Scientist: Which surface does this nanobody cover on its target, a Toprim domain-containing protein from unclassified Candidatus Micrarchaeota?

Target sequence: MNAVERLRETGRLLRTLETRVIVVEGERDEAALRGIGINAPVIQATGSVERLVARVLRASRGRDKSVALLFDWDAEGRRKVRFFEARFRAEGESRVLDRVTPLRFKALLGVLFVEEASSKFSRITEEGMKWERRALIQSST

Starting nanobody: QLQLVESGGGLVQAGGSMRLSCAASRNTNDLVMGWHRQAPGKQRELVAKIGDGNTYYADSVKGRFTISRDNTKNTVYLQMNSLKVEDTAVYYCAAKDVLRFTTYWGQGTQVTVSS

Backbone model:
């Protein structure tokens, strides 16, 4: 994937995230998302698990693919994802999870931790816009 | 550079319907399009937005309002059904460029719902 394609795909990713309810591990993760301009609802995964699952389900309103779990991609984050998936399945609400967008977030931004998103996004936009200018100049013969 | 022009506002009876339009000066495929409103004495609030084929609605309007986009006309619509007096506000079209941290706003259109 070249830099211009990555920039375009990152734009698609962010436009999709803008319509999601986003669940993150903590305040630093939310700050990183706000730092890349995301204004979608964010729920921090703190407090009692039962209350957290209930808040997320209320926010989802049963809409398909309305919830994105953006937990860090270490062992702890993966365990949290599996836990939420099991709880949503137990409630008969598996369809609300957008399981694809979090994986695209990781792959396109090249992050292991959600809080890295701001710096990675800056590099993607700088590189992609630089190469867009070069491609435009070369095509104007 | 991007200009947004709202239209379709006016006076309507409670329980009625109205459709707002937002014409953009260029293609909006790379933008998150949305509607916000500001009632007298209140802060501007999000009503609805449409991203890359997906939508989001504020709780107060879900099930009554529908946002849609016609890319061939560079136009975004807000269909408002079952209108209530509390829907009275100036409605603003917004376009957000997520890659450039820029939001463009229209000048607003007044919607007045009478009992």

Colleague: It covers helices and neighbouring loops, where hydrophobic side chains lie among arginines and glutamates. Every structure and binding outcome here is computed rather than measured. Residues are numbered sequentially along each chain, not by an antibody scheme.

Scientist: Is there any binding benefit from D52Y, in CDR2?

Colleague: None, it's a large predicted liability. Binder Asp52 grazes target Arg12, Arg15 and Thr16, and with tyrosine no reliable binding pose emerges. A small acid may suit those arginines better than a bulky, neutral ring.

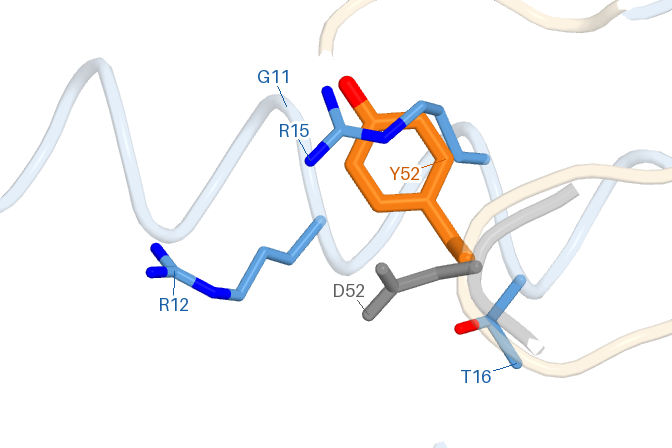
D52Y overlaid on the earlier pose, with the old side chain gray, the new one orange, and target residues including Arg12, Arg15 and Thr16 blue. Only one of the repeated predictions is pictured each time, with dashes for its possible hydrogen bonds; a bond that most other predictions lack is treated as absent in the text.

Scientist: Is L99Y, in CDR3, a neutral edit?

Colleague: No, it's predicted to be very detrimental. Binder Leu99 nestles against target Leu7, Gly11 and Phe121, whereas the mutant can't be placed with confidence. Tyrosine may be too large or polar for that hydrophobic spot.

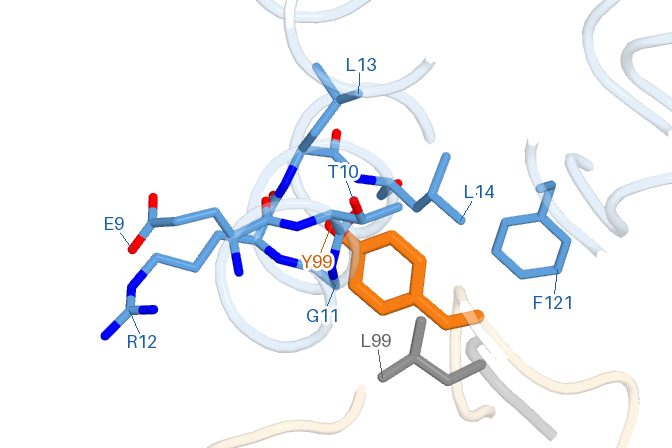
L99Y overlaid on the earlier pose, near target Gly11, Leu14 and Phe121.

Scientist: Does the CDR2 mutant N54Q gain or lose affinity?

Colleague: It loses a great deal of predicted affinity. Binder Asn54 only brushes target Thr19 and Arg20, yet lengthening its amide side chain leaves the pose uncertain. Such light contacts don't explain the loss.

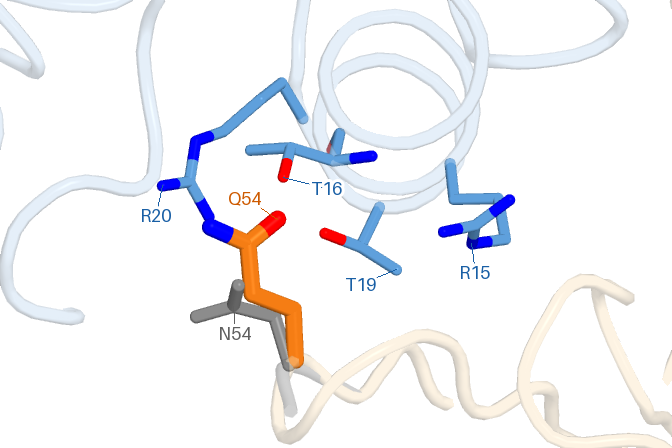
N54Q overlaid on the earlier pose, near target Thr19 and Arg20.

Scientist: With D30N, in CDR1, is binding increased, decreased or unchanged?

Colleague: Sharply decreased, in the prediction. Binder Asp30 just reaches target Arg15, and the mutant has no dependable pose. Asparagine is similar in size but uncharged, which suggests the negative charge matters.

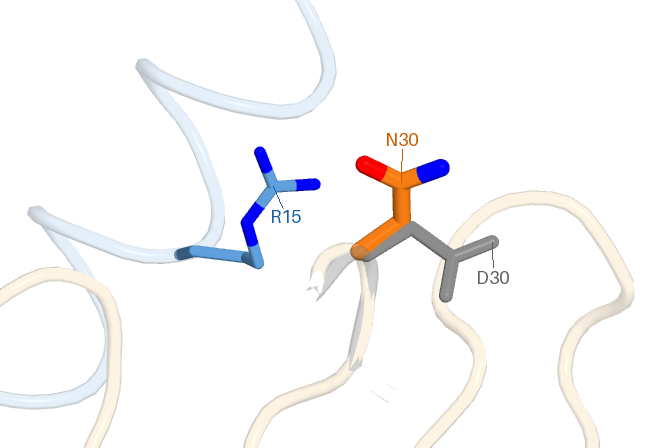
D30N overlaid on the earlier pose, beside target Arg15.

Scientist: If CDR3 carried R100D, would binding get stronger?

Colleague: No, it's expected to weaken greatly. Binder Arg100 rests on target Met129 and forms a salt bridge with Glu132. Aspartate yields no convincing complex, plausibly because it is short and would repel that glutamate.

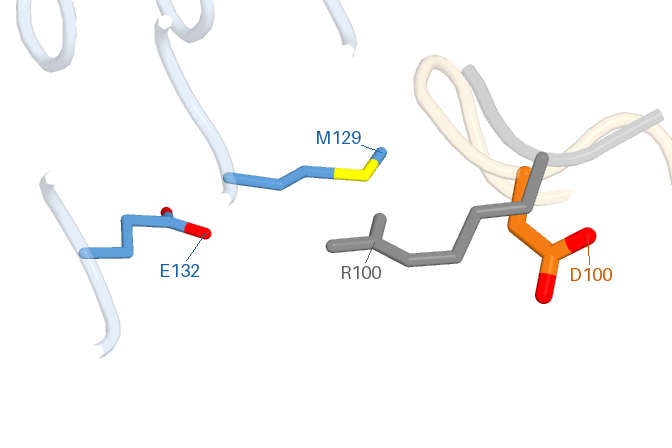
R100D overlaid on the earlier pose, near target Met129 and Glu132.

Scientist: Does D52Q bring any benefit?

Colleague: None, it's a major liability as modelled. The light contacts with target Arg12, Arg15 and Thr16 give way to an uncertain pose. Glutamine is polar and flexible, so ring bulk alone is unlikely to explain this position's sensitivity.

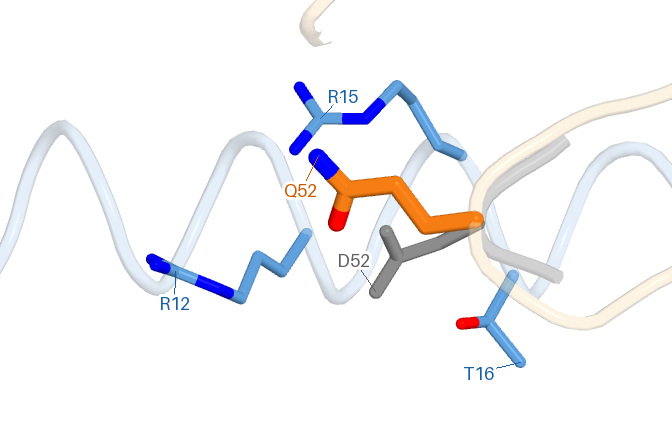
D52Q overlaid on the earlier pose, near target Arg12, Arg15 and Thr16.

Scientist: Is K96Y, in CDR3, neutral for binding?

Colleague: No, the prediction is far worse. Binder Lys96 makes a salt bridge with target Glu18 and a hydrogen bond to the Gly37 backbone. Tyrosine presumably can't replace that charged tip, and the mutant finds no trustworthy placement.

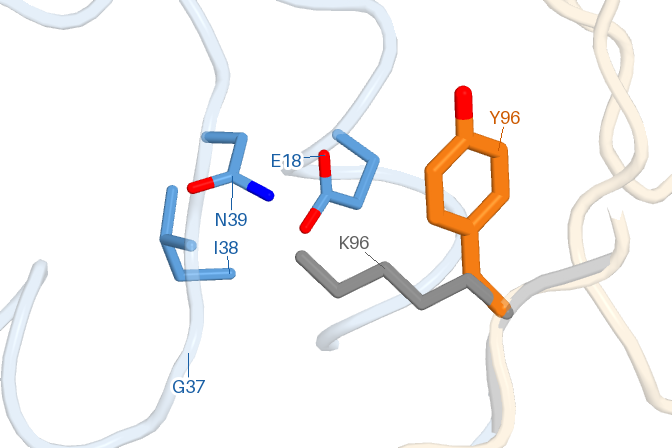
K96Y overlaid on the earlier pose, near target Glu18 and Gly37.

Scientist: Does R100L gain or lose affinity against the best design so far?

Colleague: It loses heavily in predicted affinity, and its pose is doubtful. Leucine might still lie against target Met129, but like aspartate it can't pair with Glu132. Both mutants point to a need for positive charge.

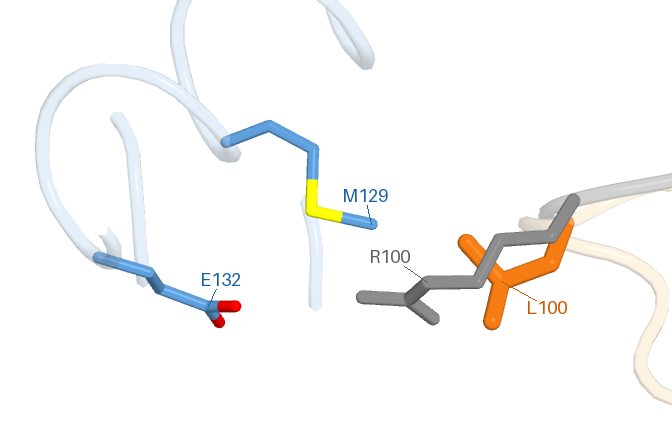
R100L with target Met129 and Glu132.

Scientist: How would you classify the effect of D52P on binding?

Colleague: Greatly decreased, as computed. No clear pose replaces the one beside target Arg12, Arg15 and Thr16. Proline may distort the loop, but what it shares with tyrosine and glutamine is the missing negative charge.

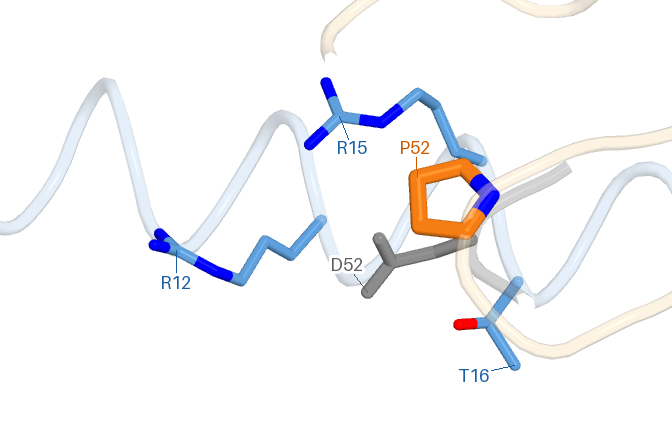
D52P overlaid on the earlier pose, near target Arg12, Arg15 and Thr16.

Scientist: Would Y56Q, in CDR2, strengthen binding?

Colleague: No, it's predicted to weaken severely, so the start remains the best design so far. Binder Tyr56 lies against target Thr19 and Pro41, while glutamine keeps only Pro41. A broad ring probably spans that surface better.

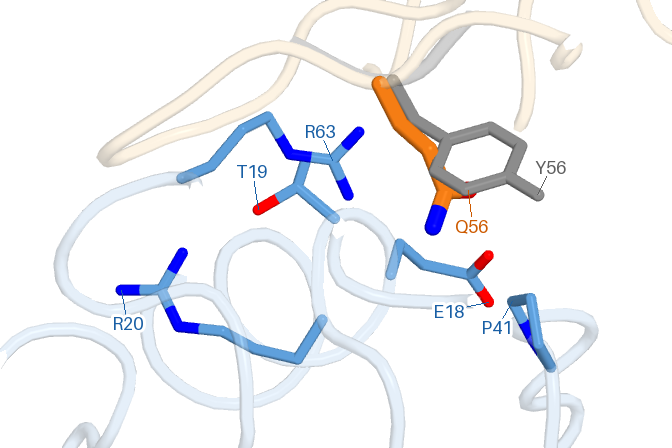
Y56Q with target Thr19, Pro41 and neighbouring residues.

Scientist: Any binding benefit from F101G, in CDR3?

Colleague: Yes, a predicted benefit, and the edit carries forward. Binder Phe101 contacts target Ile36, Gly37 and Phe121. Glycine makes no lasting contact, but binder Leu99 now also reaches target Thr10. Removing the ring may let the loop settle better, though the contacts alone don't establish why.

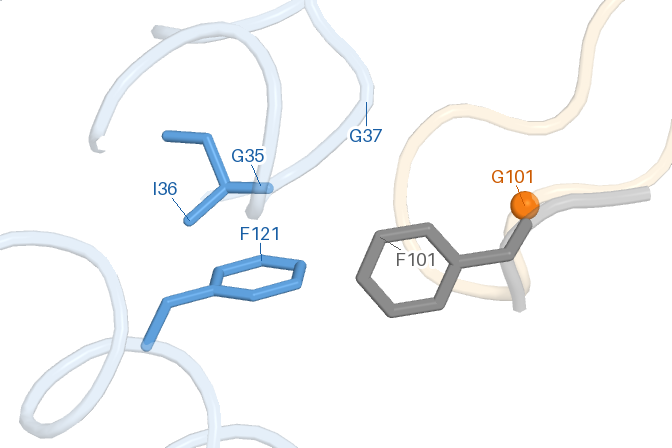
F101G with target Ile36, Gly37 and Phe121.

Scientist: On that background, is V98P in CDR3 neutral?

Colleague: No, it's highly detrimental in the prediction. Binder Val98 sits against target Leu14, and with proline the pose becomes unreliable. Proline restricts the backbone and removes its amide hydrogen, which could disturb the loop's shape.

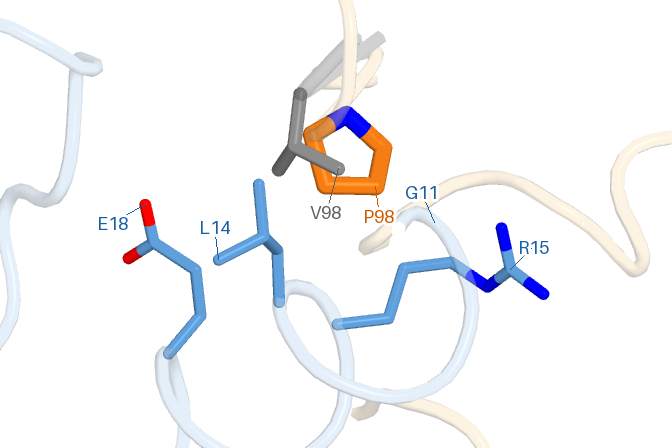
V98P overlaid on the earlier pose, near target Leu14 and Arg15.

Scientist: Does Y56F gain or lose affinity?

Colleague: It gains predicted affinity and joins F101G in the best design so far. Phenylalanine keeps tyrosine's contacts with target Thr19 and Pro41, and binder Val98 picks up target Arg15. Taken with Y56Q, this suggests the ring does the work and the hydroxyl is unhelpful.

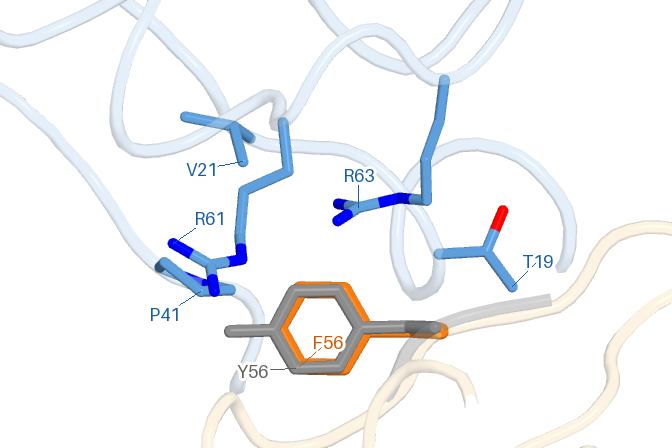
Y56F with target Thr19, Val21 and Pro41.

Scientist: Does N29H, in CDR1, leave binding increased, decreased or unchanged?

Colleague: Much decreased, as modelled. Histidine preserves asparagine's backbone hydrogen bond with target Arg15, but binder Val98 loses its contact with that arginine. This hints at an indirect shift, without fully explaining so large a drop.

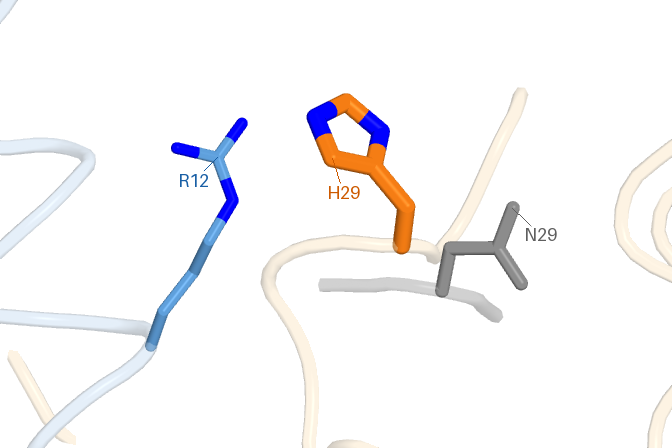
N29H with target Arg12.

Scientist: If the binder carried D30K, would it bind more strongly?

Colleague: No, it's expected to bind far more weakly. Binder Asp30 skims target Arg15, whereas Lys30, in a different pose, lies against target Arg133 and makes a backbone hydrogen bond with it. As with D30N, losing the acid may undermine the original arrangement.

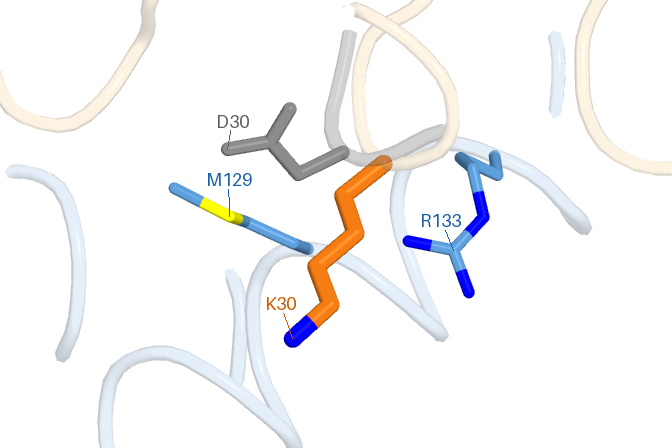
D30K near target Met129 and Arg133, with the old binder overlaid on the new pose.

Scientist: Is there any benefit from G51A, in CDR2?

Colleague: Yes, predicted binding improves, and the edit is kept. Binder Gly51 scarcely meets target Arg15, Thr16 and Thr19, while alanine presses against Arg15, perhaps filling a small gap with its methyl group. Binder Lys62 also gains contact with target Arg63. The improvement comes despite lost hydrogen bonds from binder Asn29 to target Arg15 and from binder Asn54 to target Arg20.

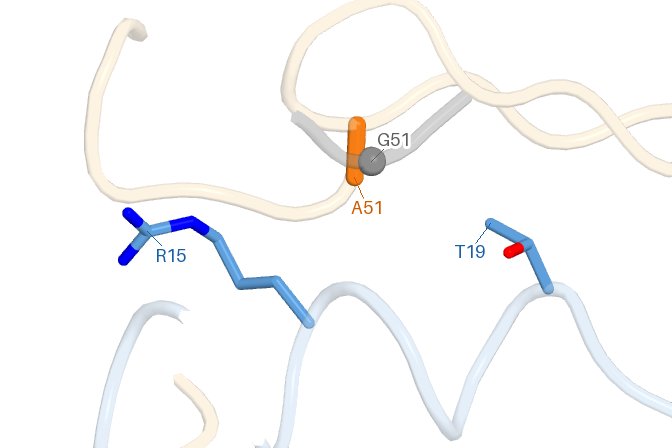
G51A with target Arg15 and Thr19.

Scientist: Which design ranks best overall?

Colleague: The one combining F101G, Y56F and G51A. It ranks far above the start, with a confidently predicted interface.

Final sequence: QLQLVESGGGLVQAGGSMRLSCAASRNTNDLVMGWHRQAPGKQRELVAKIADGNTFYADSVKGRFTISRDNTKNTVYLQMNSLKVEDTAVYYCAAKDVLRGTTYWGQGTQVTVSS

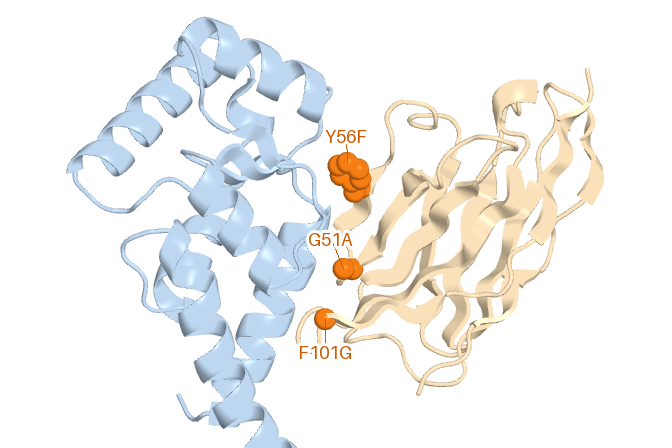
The whole final complex, with the target pale blue, the binder pale orange, and side chains that differ from the start as orange spheres.

Scientist: What does this target want from a binder?

Colleague: The predictions favor complementary charges around closely fitted hydrophobic contacts. Binder Lys49 and Lys96 pair with target Glu18, and binder Arg100 with target Glu132. Acids face the target's arginines: in the final design, binder Asp52 forms a salt bridge with target Arg15, binder Asp30 makes a backbone hydrogen bond with it, and framework Asp59 pairs with target Arg61. Lys49 and Asp59 are never varied, so their roles rest on contacts alone.

For packing, the predictions favor alanine at binder position 51 against target Arg15, and a plain aromatic ring at 56 over target Thr19 and Pro41. The binder's aliphatic Val98 and Leu99 cover the helical surface around target Gly11, Leu14 and Phe121, and glycine is preferred to phenylalanine at 101.

They argue against removing or reversing the binder's charges at 30, 52, 96 and 100, and against proline at 98, tyrosine at 99, histidine at 29 or glutamine at 54 or 56. Contact alone is a poor guide here: a lightly touching residue can be hard to replace, while a well-packed one can be dispensable.